# Nanobody design against a bacterial phage-related protein

Target, a phage-related protein from bacteria: MTNQRKLLYWEGSSKKDFKDFPIGVQKDMGVALFVVQLGGMPNSAKPWKGLGPGVYELVEDHRGDAFRAVYSVRIGDAVHVLHAFQKKSKSGIATPQPDVDLIEKRLKSVLARYGAGGRT

Starting nanobody binder, numbered sequentially along the chain: QVQLVESGGGLVQAGGSLRLSCAASGSTVDINLMGWYRQAPGKERELVAAIARSGHEFYADSVKGRFTISRDNAKNTVYLQMNSLKPEDTAVYYCNFYQFYGTVAFAVVTTYWGKGTPVTVSS

Predicted structure:
């Protein structure tokens, strides 16, 4: 009767960074991540381009600031939160390169630990 | 304790519509996430849709655009409007409610399940 939910892993400092978000943001993103663990897709999730399939970002606006959590579901029984960060909300502004680089680095680290062979 | 009662299931022809509802009795605590799962014969139970207290909606890809979830917080009731039904939507549909304790990353979660309501979509 039960479907086992995916395990949630936090890469590097991502859990600590998430805990620094406003409480309301933590609640909303936490529910969204829980739904991802259940195999669902939050309406607010957007594909993260450039890193292959199974990488997404959640965005939550709070008092003019945008809070983001980037996660991967590429390992089938897991959700890996790669990076949690804030930026000031401005329409059309690209993600800062240091954040992009960190997401890529952490994804590569995750894949290396699983023997990384499953990507296609 | 909390009891969940589903209603609205039944037999319908392909292309038709059904509206499921699920009400909680005895609950005195806000429910953070309400959802619907389904289980077809011989298959694993799968998430169909969920709706957060904030109003954020979540759908399985297979039902997006055809199903709409909604909730009435005052009645602790969740609804699933199922349109353009297909034979592959045939399953027992279960509502469930999740209550989160705590606000920091993945608080303890209490889960409540209904007994299920069968839906059959004939071709």
């Amino acid at each position: 009767m039960t479907n086992q939910r995916k395990l949630l892993y936090w890469e590097g400092s991502s859990k600590k960074d998430f805990k620094d978000f406003p409480i309301g943001v933590q609640k909303d993103m936490g529910v969204a991540l829980f739904v991802v663990q259940l195999g669902g897709m939050p309406n607010s999730a957007k594909p993260w381009k450039g890193l292959g399939p199974g990488v997404y970002e959640l965005v939550e606006d709070h008092r003019g600031d945008a809070f983001r959590a980037v996660y991967s579901v590429r390992i089938g029984d897991a959700v890996h939160v790669l990076h949690a960060f804030q930026k000031k909300s401005k329409s059309g502004i690209a993600t800062p390169q240091p954040d992009v680089d960190l997401i890529e680095k952490r994804l590569k680290s995750v894949l290396a630990r699983y023997g990384a062979g499953g990507r296609t | 304790q909390v009891q969940l009662v589903e209603s609205g299931g039944g037999l319908v022809q392909a292309g038709g519509s059904l509206r499921l509802s699920c009400a909680a009795s005895g609950s005195t605590v806000d429910i953070n996430l309400m959802g619907w799962y389904r289980q077809a014969p011989g298959k694993e139970r799968e998430l169909v849709a969920a709706i957060a207290r904030s109003g954020h909606e979540f759908y399985a890809d297979s039902v997006k655009g055809r199903f709409t979830i909604s909730r009435d917080n005052a009645k602790n009731t969740v609804y699933l409007q199922m349109n353009s039904l297909k034979p592959e939507d045939t399953a027992v549909y279960y509502c469930n409610f999740y209550q989160f304790y705590g606000t920091v990353a993945f608080a303890v979660v209490t889960t409540y399940w209904g007994k299920g309501t069968p839906v059959t979509v004939s071709s």

All structures and binding outcomes here were predicted by computation, and none was measured.

## Trial 1: Y98Q

Y98Q, in CDR3, was predicted to bind far worse than the starting design, which remained the working design. Binder Tyr98 had packed against Phe34 and Leu38 on a target helix, and the variant had no reliable pose. Glutamine may have been too small to cover Phe34.

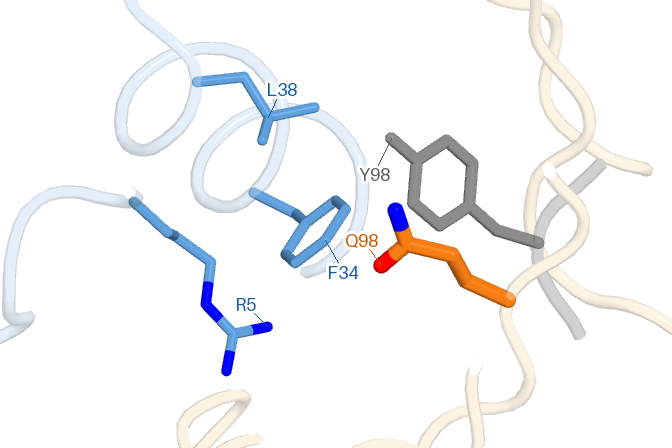
Y98Q beside target Arg5, Phe34 and Leu38, with the old side chain gray, the new one orange and target residues blue. Here and below, any dashes link polar atoms that lie close in one sampled model; the text counts only contacts that most of the models share.

## Trial 2: F106Y

Predicted binding was essentially unchanged by F106Y, and the mutation was dropped. In CDR3, Phe106 had rested on target Leu8, Trp10 and Leu33, whereas the more polar tyrosine found no stable partner. Binder Phe58 also lost touch with target Ala32. The contacts did not explain why these losses were tolerated.

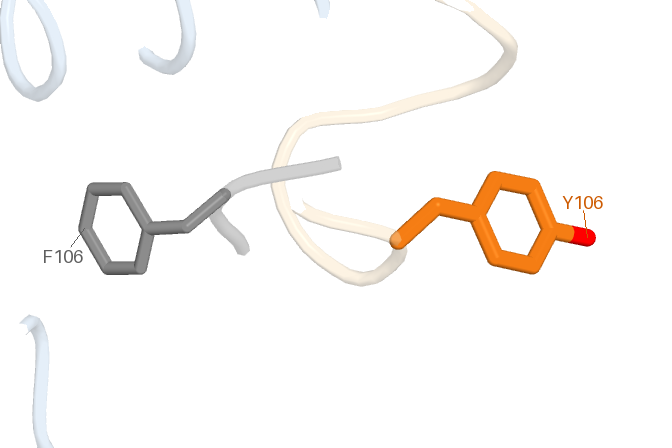
F106Y, with the old binder overlaid on the new pose and no target residue close enough to draw.

## Trial 3: T28I/F100P/T103D/F106D

T28I/F100P/T103D/F106D was expected to hurt greatly and was discarded. No dependable pose emerged. In the binder, Thr28 had made no lasting contact, Thr103 had grazed target Gln26 and Lys27, and Phe100 and Phe106 had covered hydrophobic patches at target Phe34 and around Trp10. Removing both CDR3 rings was a plausible cause, though no mutation was isolated.

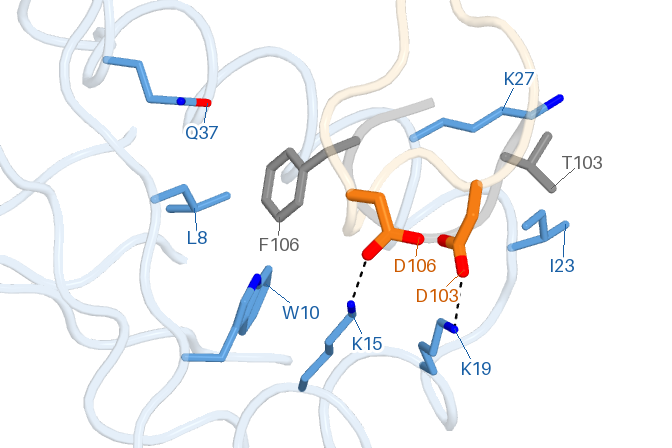
F106D and T103D, with target residues including Leu8, Trp10, Lys15 and Lys19.

## Trial 4: V104Y/A107G

With V104Y/A107G, the binder was predicted to bind about as well as before, so the working design stood. Neither CDR3 position had held a consistent contact. Tyr104 only brushed target Gly30 and Gly107 engaged nothing, which fit the neutral result.

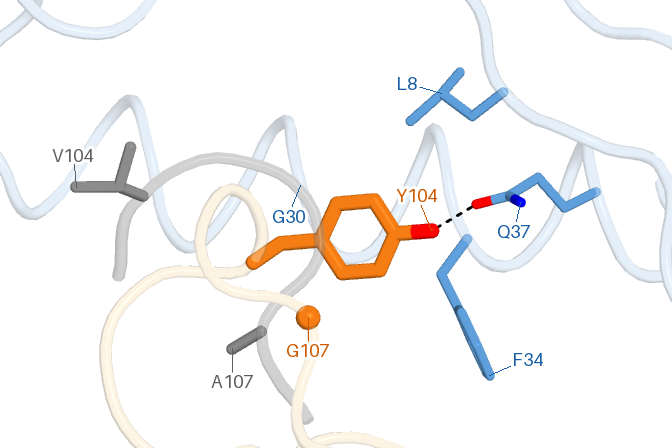
V104Y/A107G near target Leu8, Gly30, Phe34 and Gln37, with the old binder overlaid on the new pose.

## Trial 5: S54N/H56R/V104F/V109P

S54N/H56R/V104F/V109P was predicted to bind better and became the working design. In CDR2, His56 had scarcely reached target Glu60, but the longer, positively charged arginine formed a salt bridge with it. Binder Asn54 kept serine's light contact with target Asp28 and added one with Glu60. In CDR3, Phe104 skimmed target Gln26, and Pro109 lay against target Phe34 as valine had. The salt bridge was the clearest change, but the gain could only be credited to the whole set.

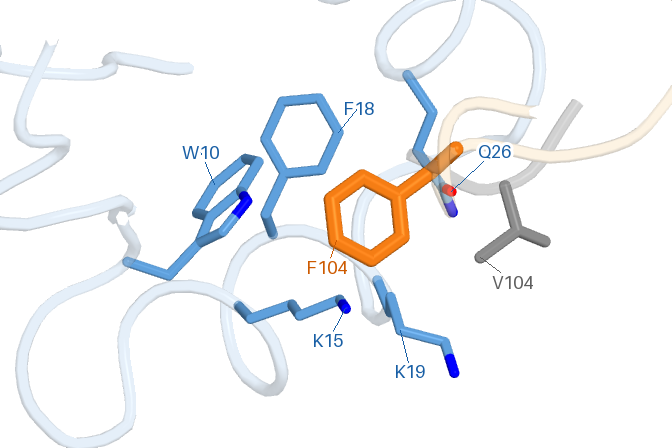
V104F near target Trp10, Lys15, Phe18, Lys19 and Gln26.

## Trial 6: L33D/Y98P

Much worse binding was predicted for L33D/Y98P, which lacked a credible pose and was rejected. Binder Leu33, in CDR1, had nestled against target Val31, Phe34 and Val35, while Tyr98 had covered Phe34 and Leu38. Aspartate on this hydrophobic face would be costly to bury, and proline could have distorted the base of CDR3. Either might have been responsible.

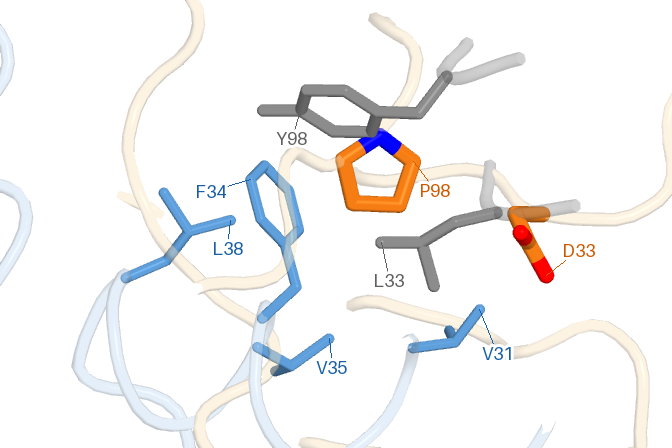
L33D/Y98P beside target Val31, Phe34, Val35 and Leu38, with the variant overlaid on the earlier pose.

## Trial 7: Y98R

Y98R was expected to help, and it joined the working design. Arginine kept tyrosine's packing on target Phe34 but gave up Leu38, so the contacts alone did not explain the gain. Unlike the shorter glutamine, arginine may have had enough reach and flat surface to lie against the target's ring.

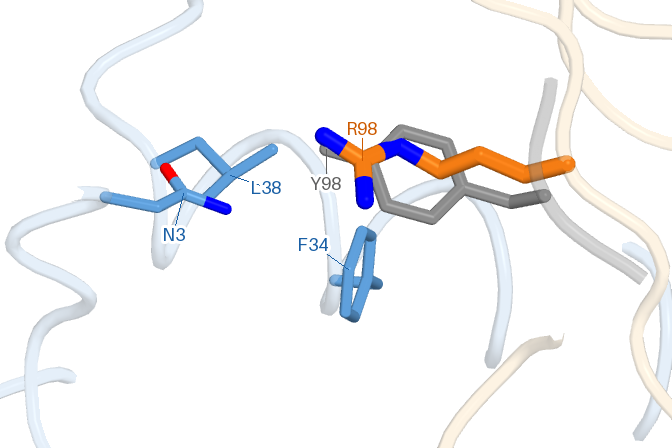
Y98R beside target Asn3, Phe34 and Leu38.

## Trial 8: L33Y/F58Y/F100L/A105I

L33Y/F58Y/F100L/A105I was predicted to bind far worse and was not kept. The variant could not be placed with confidence. Binder Leu33 and Phe100 had shared target Val31 and Phe34, CDR2's Phe58 had sat among target Ala32, Val35, Met41 and Pro42, and Ala105 had had no regular partner. Reshaping these closely packed side chains together may have spoiled the fit.

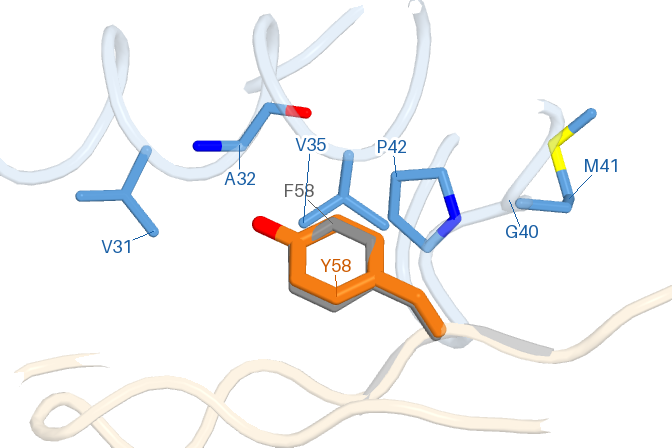
F58Y near target Ala32, Val35, Met41 and Pro42, with the variant overlaid on the earlier pose.

## Trial 9: F58I

On its own, F58I was expected to hurt severely, and Phe58 was retained. The phenyl ring had spanned target Ala32 and Val35 in the helix and Met41 and Pro42 in the following loop. Isoleucine gave no trustworthy pose despite being hydrophobic, suggesting that this site depended on the ring's size and shape.

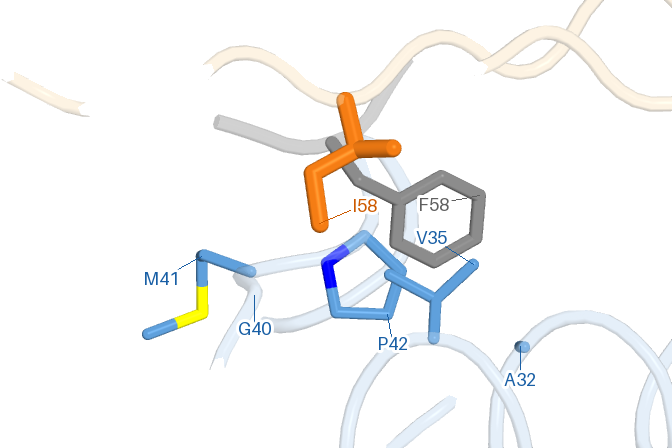
F58I beside target Ala32, Val35, Gly40, Met41 and Pro42.

## Trial 10: R56Y

R56Y was predicted to bind much worse, so arginine stayed. In the working design, Arg56 had packed on target Pro42, hydrogen-bonded to the Val59 backbone and formed a salt bridge with Glu60. Tyrosine instead leaned on target Asp28 and Ser44 and offered Glu60 only a hydrogen bond. Binder Ala50 also lost target Val35. A neutral hydroxyl was probably a poor substitute for the charge pair.

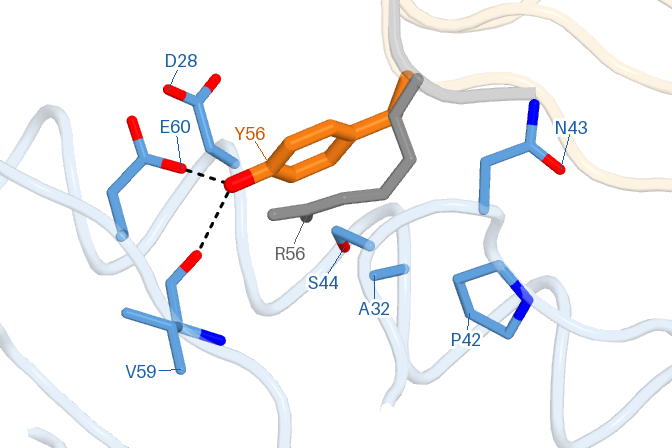
R56Y among target Asp28, Pro42, Ser44, Val59 and Glu60.

## Trial 11: N32G/P109H

The pair N32G/P109H was expected to hurt substantially and was set aside. In CDR1, glycine lost Asn32's faint contact with target Val31, while His109 packed on target Phe34 as proline had. Binder Ala105 picked up Val31, and Ala50 lost Val35. These modest shifts did not account for so large a drop.

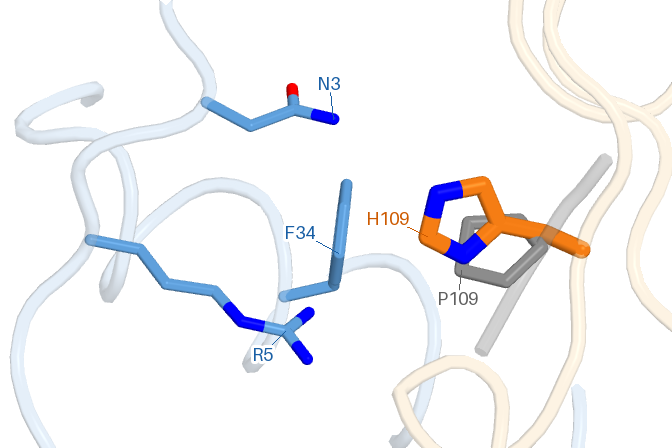
P109H beside target Asn3, Arg5 and Phe34.

## Trial 12: N32G

N32G alone was also predicted to bind far worse and was rejected, so the previous loss need not have involved His109. Glycine grazed target Val31 much as asparagine had, but other contacts moved. Binder Leu47 and Ala50 came away from target Leu38 and Val35, respectively, and binder Glu57 lost a hydrogen bond to target Asn43, although Arg56 gained contacts with Ser44. Glycine's flexibility may have loosened CDR1 and shifted how the binder sat.

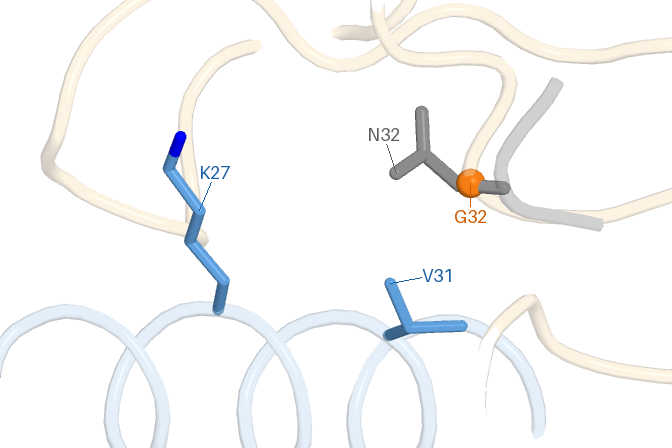
N32G beside target Lys27 and Val31.

## Trial 13: N54S/P109Y

For N54S/P109Y, far worse binding was predicted, and the working design was unchanged. Binder Asn54 had packed on target Asp28, and Pro109 on target Phe34, but the variant had no convincing pose. Serine had been accommodated in the starting design, which cast some suspicion on the bulky tyrosine without isolating it.

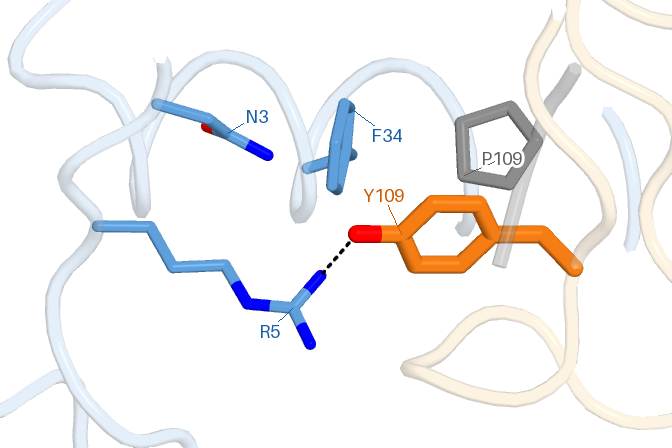
P109Y beside target Asn3, Arg5 and Phe34.

## Trial 14: L33T/T103R

L33T/T103R was expected to hurt badly and was abandoned, with its pose unresolved. The smaller, polar threonine may have underfilled Leu33's site on target Val31, Phe34 and Val35. Binder Thr103 had packed on target Ile23, and arginine there could have been repelled by nearby target lysines. The two effects could not be separated.

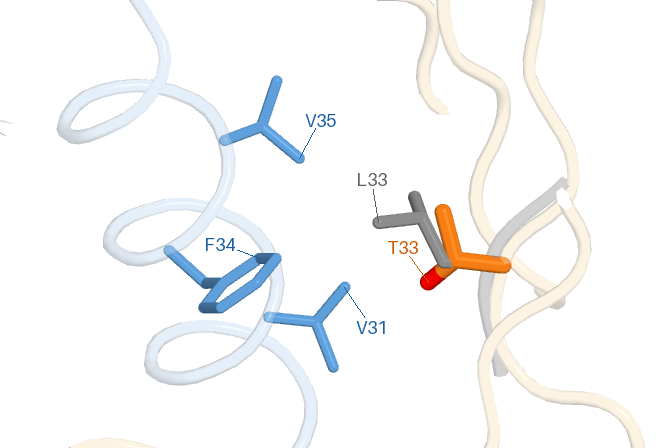
L33T beside target Val31, Phe34 and Val35, with the variant overlaid on the earlier pose.

## Trial 15: F58L/Y59K

F58L/Y59K was predicted to bind far worse and was not carried forward. Again, no firm pose was found. Binder Tyr59 had hydrogen-bonded to target Met41 through their backbones, which lysine could in principle also do. Together with F58I, this made the loss of Phe58's ring against target Val35 and its neighbors the likelier cause.

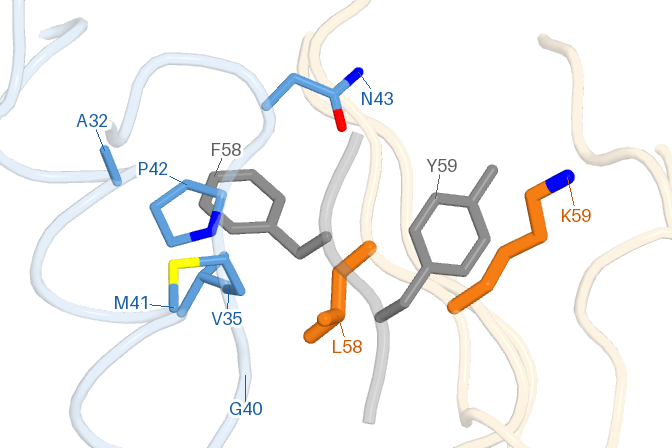
F58L/Y59K beside target Ala32, Val35, Met41, Pro42 and Asn43.

## Trial 16: N32D/T103D

N32D/T103D was predicted to bind far better and became the working design. Where Asn32 had only brushed target Val31, Asp32 formed a salt bridge with target Lys27. Position 103 exchanged packing on target Ile23 for salt bridges to Lys15 and Lys19. Binder Phe104 also settled onto target Ile23 and Lys27, and Ala105 onto Trp10.

Matching these helical lysines with acidic side chains probably drove the gain, though each mutation's share was unknown. T103D had also appeared in trial 3, where the accompanying mutations may have masked any benefit.

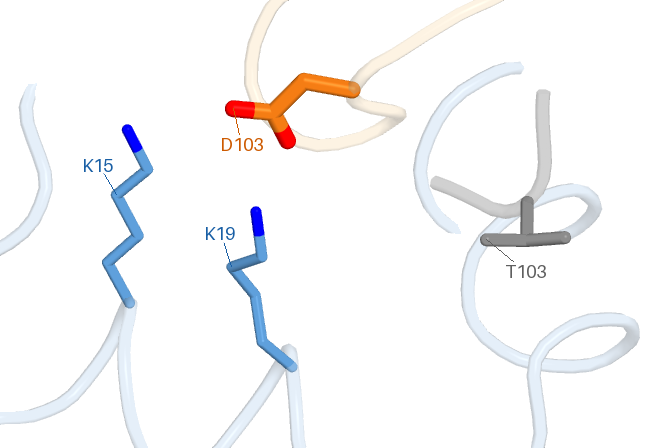
T103D beside target Lys15 and Lys19, with the old binder overlaid on the new pose.

## The final design

The best design carried N32D/S54N/H56R/Y98R/T103D/V104F/V109P. It had a confidently modelled interface and was predicted to bind far better than the start.

Final sequence: QVQLVESGGGLVQAGGSLRLSCAASGSTVDIDLMGWYRQAPGKERELVAAIARNGREFYADSVKGRFTISRDNAKNTVYLQMNSLKPEDTAVYYCNFRQFYGDFAFAVPTTYWGKGTPVTVSS

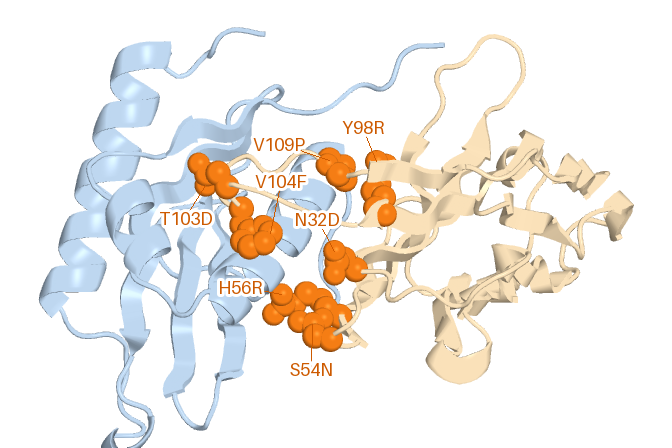
The final complex, with the target pale blue, the binder pale orange and the side chains that differ from the start as orange spheres.

## What the target wants from a binder

The predictions favored close packing along the target helix bearing Val31, Phe34 and Val35. Binder Leu33, Phe58 and Phe100 covered this face, with Arg98 and Pro109 also on Phe34. Single mutations supported phenylalanine over isoleucine at 58, and arginine over tyrosine or glutamine at 98. Evidence for Leu33 and Phe100 came only from combined mutations.

Around that core, the predictions favored complementary charges: binder Arg56 for target Glu60, Asp32 for Lys27, and Asp103 for Lys15 and Lys19. Binder Glu57 and Tyr59 held the target's Met41–Asn43 loop through backbone hydrogen bonds. Phe106 packed near target Trp10, although tyrosine was tolerated in its place.

The clearest binder mutations to avoid were glycine at 32, tyrosine at 56, isoleucine at 58 and glutamine at 98. Every variant that replaced Leu33 was also predicted to bind far worse, making it a risky position to change.